# Antibody Fv designs against a bacterial SMI1/KNR4 family protein

## The starting design

The starting design is an antibody Fv that rests on its target, a bacterial SMI1/KNR4 family protein, through the light chain. All structures and binding effects described here are inferred by computation, not observed in experiments. Residues are numbered sequentially along each chain.

Target sequence: MAPNDIATIESALGFFLPKSYVDVVTNYPAELANTEAPDFGLFDDPTLIIDANRTVRTDGYCGEPWPDQYVIIGENGCGDYYVVTKNATQFSVGFADHEAMECNPFASNLDEFVAKLIVEQNGG

Starting heavy (VH) and light (VL) chains: VH: EVQLVESGGGVVQPGRSLRLSCAASEFIFSHYNMHWVRQAPGKGLEWVALIYYDGSKKYYADSVKGRFTISRDNSKNTLYLQMNSLRAEDTAVYYCAREADGGFETDDPREVWGQGTTVTVSS VL: EIVMTQSPAFMSATPGDKVNISCKASQDVIRYVNWYQQKPGEAAIFIIQEAANLQPGISPRFSGSGYGTDFTLTINNIESEDAAYYFCLQDFSNAKTFGGGTKVEIK

Predicted structure:
């Protein structure tokens, strides 16, 4: 993802992305680039990031308002989202079905998150 | 309070080697990316090198690439700079610095610099 | 490497003036420009993070702005204690680069 793509995202969403997330997507992991991960893992498309974050903020998520602090960075393909926190005080990846409505921990930082996605691509 | 203390500076001849150390205390060293920055006498600041919190990635300024090696020992809370093939233009005060954004939750996210150690490369 | 070009290299100001220091990046660095103050004979002090975020303990007379390639450090109501060298740093790419510095003198 190019630097001007970050400007496009931040302008469209009206808030700044956490720097650690920006660092990862502007140096998108080569191990993920030619896999399903850009679509079902860690987004590398400004349109996917903008659309996902706008949709939940406009329509809510599973019948509930979307918590403002959470920024969607990807999805698992089952309707769950991977998220980071705007203030970067805790990295968490959350997902909810229509019954749960909770953001559960997935990885303690973005490096661990990327490592987990690489393992998923290799373990198949 | 967060402390960074550089050591290992001195006077050396061109072509020689020197190893700098930076002892870190009062924070979780393994949670932070670390930098070396230098300042030649009467000159501006020059970024030298970066090492990731886990040592997995290292980056260098073009002026030192191939000659300097940054490393860290998280079990000893110590940052290192191995400087080989030293040149007169490497003469500077060398600072170690803790990056403000380490990607971990922290009580003190501020950038912190040490006091510096002086390296003089002269005939 | 990303080149950071500061201007002016030198300036004189009168107490009470508003001064602007420019920093231009050779390519898009988003908002990842930091500013540092170095008074004569002292270590550098971190004053602005990510273009506009004033550091704790730094006078609110300092402010920063910019996005992409053009960045500005502004000192409002300048005082004699503000006489110093000022440096920008791009913190976007893996290889960080400082600007050449701006010396500010107070008359």
């Amino acid at each position: 993802m190019a630097p001007n793509d970050i400007a496009t995202i931040e302008s469209a969403l009206g808030f700044f992305l956490p720097k650690s997330y920006v660092d990862v997507v502007t140096n998108y992991p080569a191990e993920l680039a030619n896999t399903e991960a850009p679509d079902f893992g860690l987004f590398d498309d400004p349109t996917l990031i903008i659309d996902a974050n706008r949709t939940v903020r406009t329509d809510g998520y599973c019948g509930e308002p979307w918590p403002d602090q959470y920024v969607i960075i990807g999805e698992n393909g089952c309707g769950d989202y991977y998220v980071v926190t705007k203030n970067a005080t805790q990295f968490s990846v959350g997902f909810a079905d229509h019954e749960a409505m909770e953001c559960n921990p997935f990885a303690s930082n973005l490096d661990e998150f990327v490592a987990k996605l690489i393992v998923e691509q290799n373990g198949g | 309070e967060v402390q960074l203390v550089e050591s290992g500076g001195g006077v050396v001849q061109p072509g020689r080697s020197l190893r700098l150390s930076c002892a870190a205390s009062e924070f979780i060293f393994s949670h932070y990316n670390m930098h070396w920055v230098r300042q030649a006498p009467g000159k501006g600041l020059e970024w030298v090198a970066l090492i990731y919190y886990d040592g997995s990635k290292k980056y260098y300024a073009d002026s030192v690439k191939g000659r300097f090696t940054i490393s860290r020992d998280n079990s000893k809370n110590t940052l290192y700079l191995q400087m080989n093939s030293l040149r007169a233009e490497d003469t500077a005060v060398y600072y170690c610095a803790r990056e403000a954004d380490g990607g971990f939750e922290t009580d003190d996210p501020r950038e912190v610099w040490g006091q510096g150690t002086t390296v003089t490369v002269s005939s | 490497e990303i080149v950071m070009t500061q201007s002016p290299a030198f300036m004189s100001a009168t107490p009470g003036d508003k001064v602007n220091i420019s920093c231009k990046a050779s390519q898009d660095v988003i908002r990842y420009v930091n500013w540092y103050q170095q008074k004569p004979g002292e270590a550098a002090i971190f004053i602005i993070q990510e273009a506009a975020n004033l550091q704790p303990g730094i006078s609110p007379r300092f402010s920063g702005s910019g996005y992409g390639t053009d960045f500005t450090l502004t000192i409002n109501n300048i005082e004699s204690e503000d006489a110093a060298y000022y440096f920008c740093l791009q913190d976007f790419s893996n290889a960080k680069t400082f600007g050449g510095g701006t010396k500010v003198e107070i008359k």

In CDR-L1, light Asp28 lies against target Pro3, light Ile30 against target Pro3 and Ile6, and light Tyr32 against target Lys19 and Val22. Light Arg31 forms a salt bridge with target Glu10, packs against target Phe16 and hydrogen-bonds to the backbone of target Leu17. Light Tyr67, in the framework, meets target Ala7 and hydrogen-bonds to target Glu10. In CDR-L3, light Asp91 makes a backbone hydrogen bond with target Lys19, and light Lys96 brings a like charge close to that lysine.

Each mutant is built on and compared with the baseline, the best design so far, which is initially the starting design.

## Light position 31 and the CDR3 loops

The first mutant combines light Arg31→Asn with light Phe92→Tyr and is predicted to bind far more weakly. No reliable pose emerges. Asparagine is too short and uncharged to reproduce the salt bridge to target Glu10, while light Phe92 only grazes target Pro3 and Thr26 in the baseline. The arginine is the likelier cause, although the pairing leaves this open.

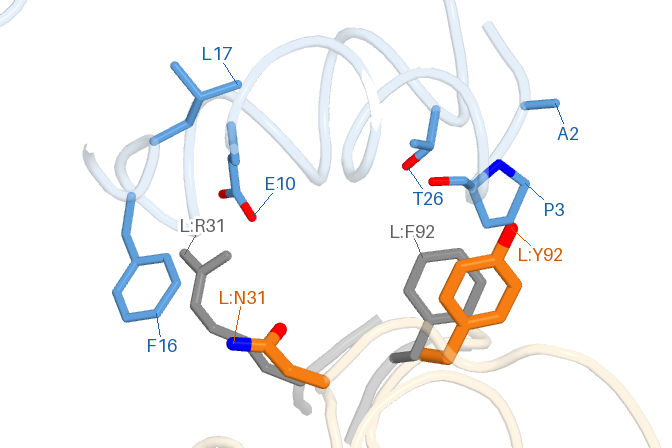
Light Arg31→Asn and Phe92→Tyr are overlaid on the baseline pose near target Pro3, Glu10, Phe16, Leu17 and Thr26, with old side chains gray, new ones orange and target residues blue. Only one of the repeated predictions is pictured each time, with dashes for its possible hydrogen bonds; the description keeps to bonds found in a majority of the models.

Heavy Pro109→Ala leaves predicted binding essentially unchanged. Neither residue at this CDR-H3 position keeps steady contact with the target, so the proline is retained.

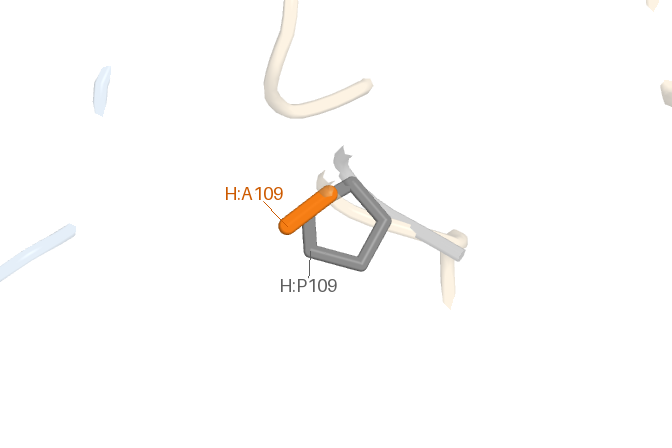
Heavy Pro109→Ala is shown with the baseline overlaid on the mutant's pose, and no target residue is near enough to draw.

Heavy Gly103→Thr together with light Arg31→Leu underperforms severely in silico, and the complex cannot be placed with confidence. The glycine has no stable contact to lose. Leucine could in principle pack against target Phe16, but offers nothing to target Glu10 or the Leu17 backbone.

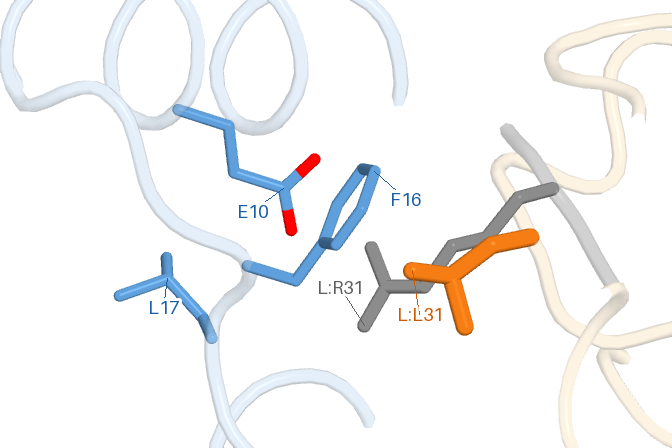
Light Arg31→Leu is shown with target Glu10, Phe16 and Leu17.

Light Arg31→Ser, made alone, is predicted to diminish binding sharply. This single mutation is enough to leave the pose uncertain. Arginine probably anchors the complex by combining reach, a positive charge for target Glu10 and a hydrogen-bond donor for the Leu17 backbone, a combination serine cannot supply.

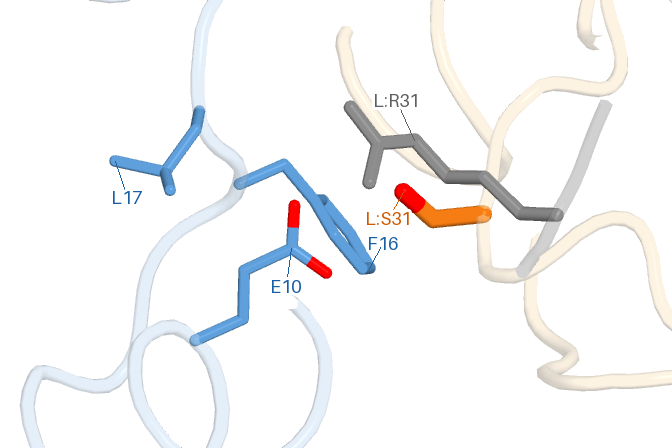
Light Arg31→Ser is shown with target Glu10, Phe16 and Leu17.

Heavy Gly103→Pro performs on a par with the baseline in silico. Unlike the glycine, proline brushes target Thr89, Gln90 and Phe91, apparently too lightly to matter, and it is not kept.

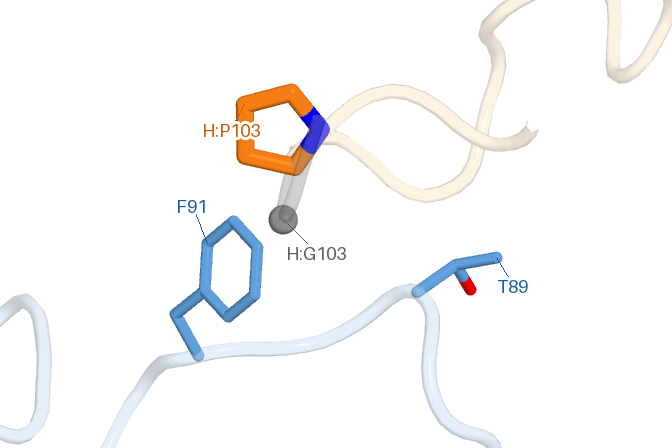
Heavy Gly103→Pro is shown near target Thr89 and Phe91, with the baseline overlaid on the mutant's pose.

With heavy Glu105→Pro, predicted binding is about the same. A glutamate without steady contact becomes a proline that only skims target Ala88, and the baseline stands.

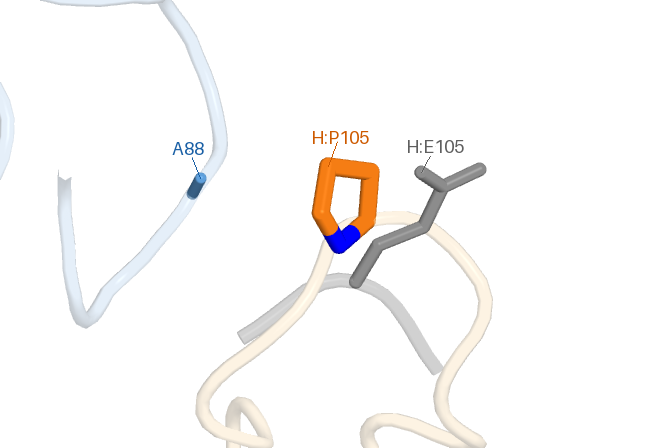
Heavy Glu105→Pro is shown near target Ala88, with the baseline overlaid on the mutant's pose.

Heavy Phe104→Leu paired with light Arg31→Ser is far inferior by the score and yields no dependable pose. Heavy Phe104 has no consistent target contact in the baseline. The serine alone already causes a loss of this kind, and the leucine does not rescue it.

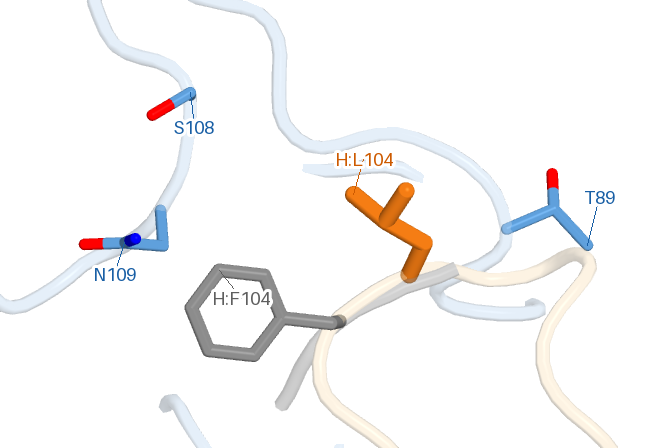
Heavy Phe104→Leu is overlaid on the baseline pose near target Thr89, Ser108 and Asn109.

## CDR-L1 at the target's N-terminal helix

Light Asp28→Phe is predicted to boost binding, and this mutant becomes the baseline. Whereas aspartate meets only target Pro3, phenylalanine lies across target Pro3, Asn4 and Ala7. A broad nonpolar ring plausibly suits this stretch of helix better than a short carboxylate, which is costly to shield from water.

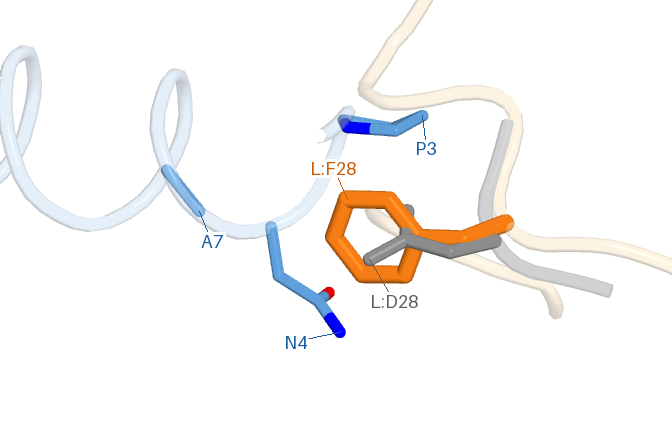
Light Asp28→Phe is shown with target Pro3, Asn4 and Ala7.

## CDR-H3 and the loop around target Thr89

Heavy Pro109→Ala, repeated on the new baseline, again has no appreciable predicted effect. Proline and alanine both make only glancing contact with target Thr89, and the proline stays.

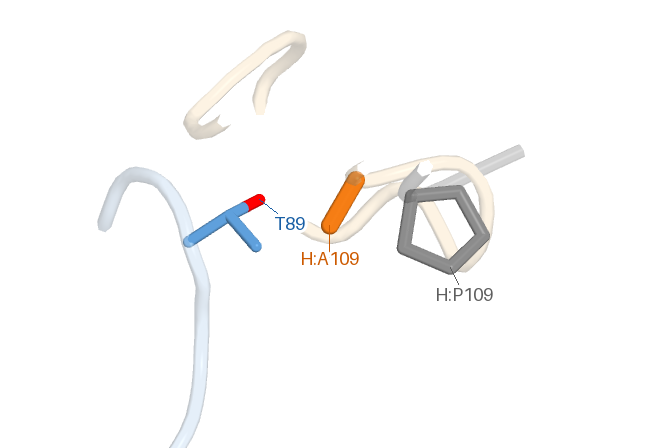
Heavy Pro109→Ala is shown with target Thr89.

Heavy Asp101→Glu is level with the baseline by the score. The longer side chain turns a marginal contact with target Thr89 into packing while keeping the same charge. This brings no evident benefit and is not carried forward.

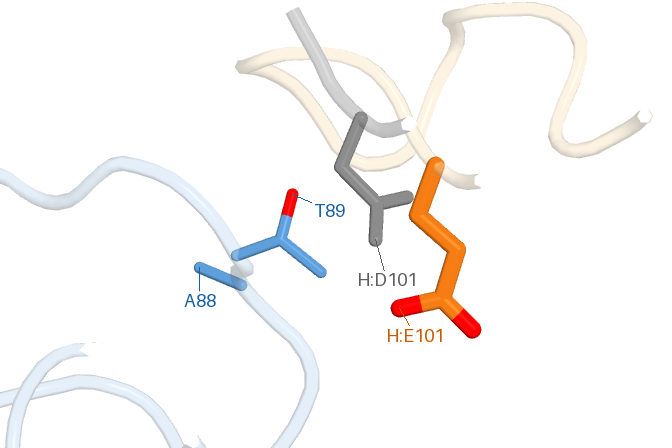
Heavy Asp101→Glu is shown with target Ala88 and Thr89.

For heavy Gly103→Tyr, computed binding hardly moves, so the glycine remains. Despite its size, tyrosine adds only a faint contact with target Phe91, suggesting that an aromatic ring offers little without a surface to lie against.

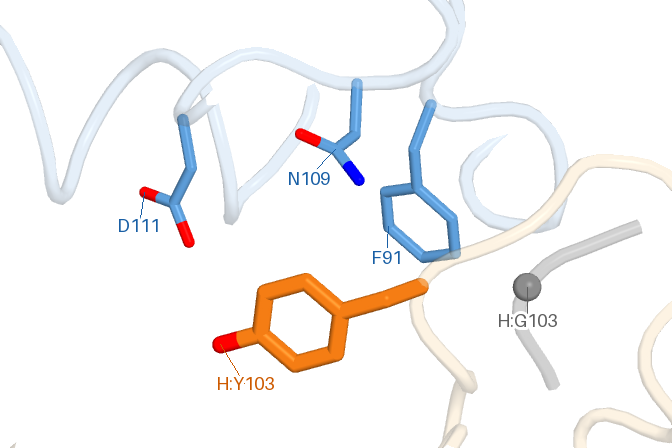
Heavy Gly103→Tyr is shown with target Phe91, Asn109 and Asp111.

## Positions in CDR-L1, CDR-H2 and CDR-L3

The mutant carrying light Phe28→Ile and light Arg31→Asn underperforms by a wide margin in silico. Isoleucine keeps target Pro3 but loses Asn4 and Ala7. Asparagine still meets target Phe16 but loses the Glu10 salt bridge and the Leu17 hydrogen bond. Light Ile30 also loses contact with target Pro3. Both mutations remove interactions, so their shares cannot be separated.

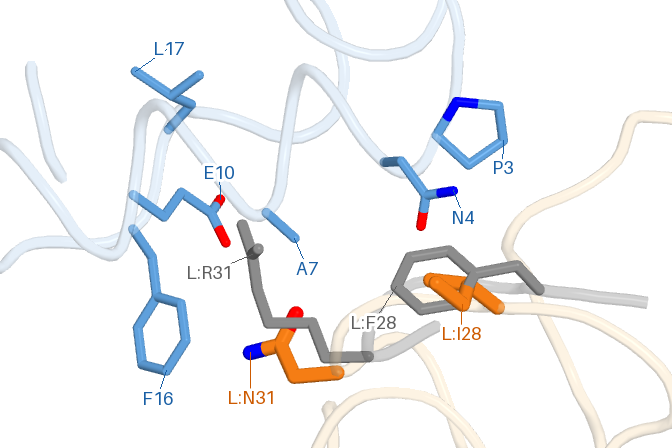
Light Phe28→Ile and Arg31→Asn are shown with target Pro3, Asn4, Ala7, Glu10, Phe16 and Leu17.

Heavy Tyr52→Val with light Arg31→Tyr is predicted to bind much more weakly, and no trustworthy pose is found. Heavy Tyr52, in CDR-H2, has no lasting target contact in the baseline. The result fits a need for charge opposite target Glu10, which tyrosine cannot meet, although the heavy-chain mutation may contribute.

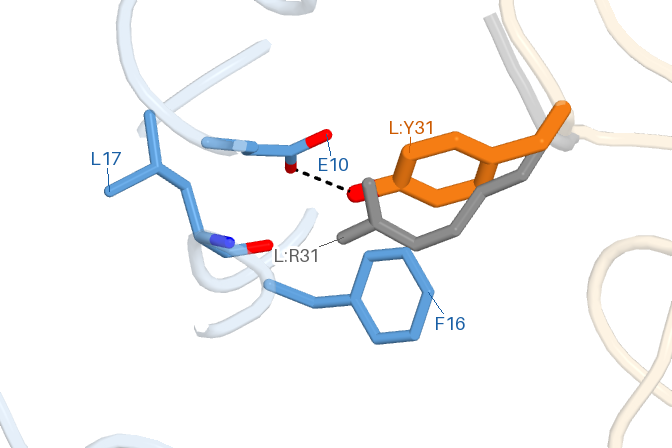
Light Arg31→Tyr is shown with target Glu10, Phe16 and Leu17.

Light Asp91→Asn makes little difference in silico and is not adopted. The backbone hydrogen bond with target Lys19 persists, suggesting that the negative charge is dispensable. Elsewhere, heavy Asn33 gains a hydrogen bond to target Gln90, without a net advantage.

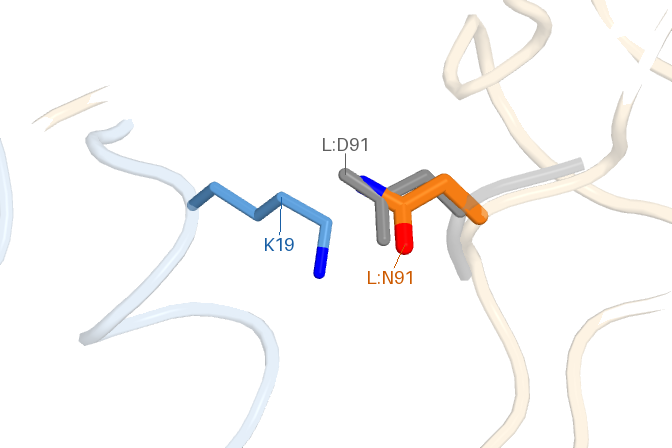
Light Asp91→Asn is shown with target Lys19.

Light Tyr32→Phe outperforms the baseline in silico and replaces it. Both rings pack against target Lys19 and Val22, so the contacts do not explain the gain. Possibly the hydroxyl is an unneeded polar group beside the valine and the lysine's aliphatic stem.

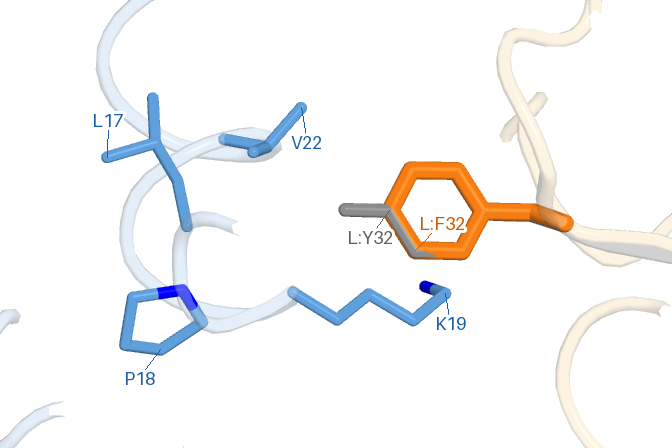
Light Tyr32→Phe is shown with target Leu17, Pro18, Lys19 and Val22.

## CDR-H3 and CDR-L3

Heavy Glu105→Pro combined with light Ala95→Pro is predicted to bind more tightly, and both mutations are kept. Heavy Glu105 packs against target Gln90 in this baseline, and the proline reaches target Phe91 as well. Light position 95 has no steady target contact before or after.

Around them, heavy Tyr53 gains a hydrogen bond to target Asp111, heavy Gly103 gains a backbone hydrogen bond with target Asn109, and heavy Pro109 settles against target Thr89. Heavy Lys57 loses a salt bridge to target Asp111. The prolines may stiffen their loops in a favorable shape, but neither can be credited individually: heavy Glu105→Pro alone is neutral on the starting design, and light Ala95→Pro is untested alone.

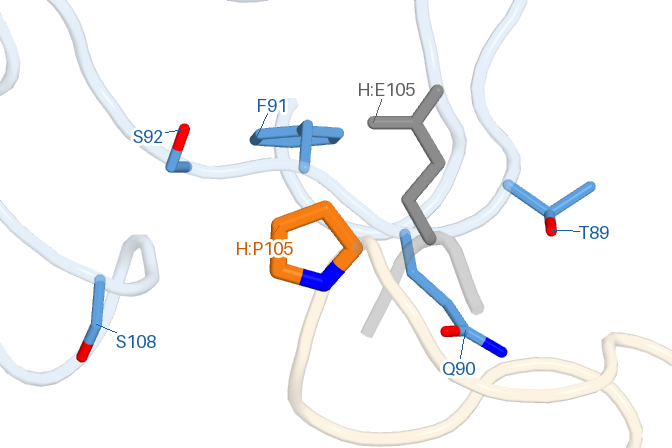
Heavy Glu105→Pro is shown with target Thr89, Gln90, Phe91, Ser92 and Ser108.

## The whole interface

The best design overall carries heavy Glu105→Pro and light Asp28→Phe, Tyr32→Phe and Ala95→Pro. It is far superior to the starting design by the score, and its interface is modelled with confidence.

Final heavy and light chains: VH: EVQLVESGGGVVQPGRSLRLSCAASEFIFSHYNMHWVRQAPGKGLEWVALIYYDGSKKYYADSVKGRFTISRDNSKNTLYLQMNSLRAEDTAVYYCAREADGGFPTDDPREVWGQGTTVTVSS VL: EIVMTQSPAFMSATPGDKVNISCKASQFVIRFVNWYQQKPGEAAIFIIQEAANLQPGISPRFSGSGYGTDFTLTINNIESEDAAYYFCLQDFSNPKTFGGGTKVEIK

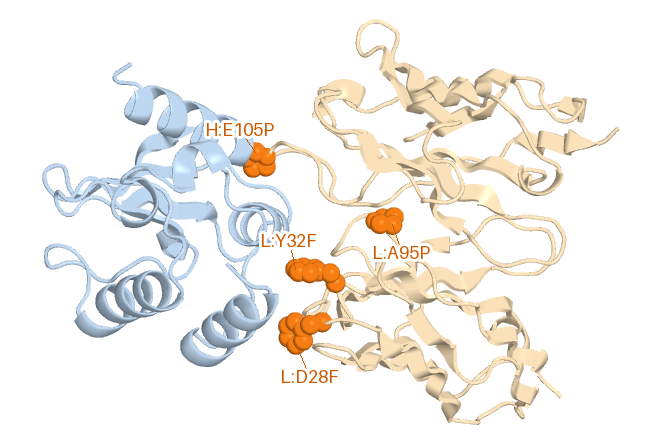
The final complex is shown with the target pale blue, the Fv pale orange and side chains that differ from the start as orange spheres.

The predictions favor, above all, arginine at light position 31, facing target Glu10, Phe16 and the Leu17 backbone. Every mutant that replaces it, whether with asparagine, leucine, serine or tyrosine, is predicted to bind far more weakly. Around it they favor nonpolar rings, with light Phe28 over target Pro3, Asn4 and Ala7, and light Phe32 against target Lys19 and Val22. Light Ile30, Tyr67, Asp91 and Phe92 complete this patch.

On the heavy side, the favored design packs prolines 105 and 109 against target Thr89 to Phe91 and offers hydrogen bonds from heavy Tyr53 and Gly103 to the patch formed by target Asn109 and Asp111. It pairs heavy Pro105 with light Pro95. Single CDR-H3 mutations that add only peripheral contact bring no predicted gain. The predictions argue against aspartate at light position 28, a ring hydroxyl at light position 32 and, most strongly, loss of the arginine opposite target Glu10.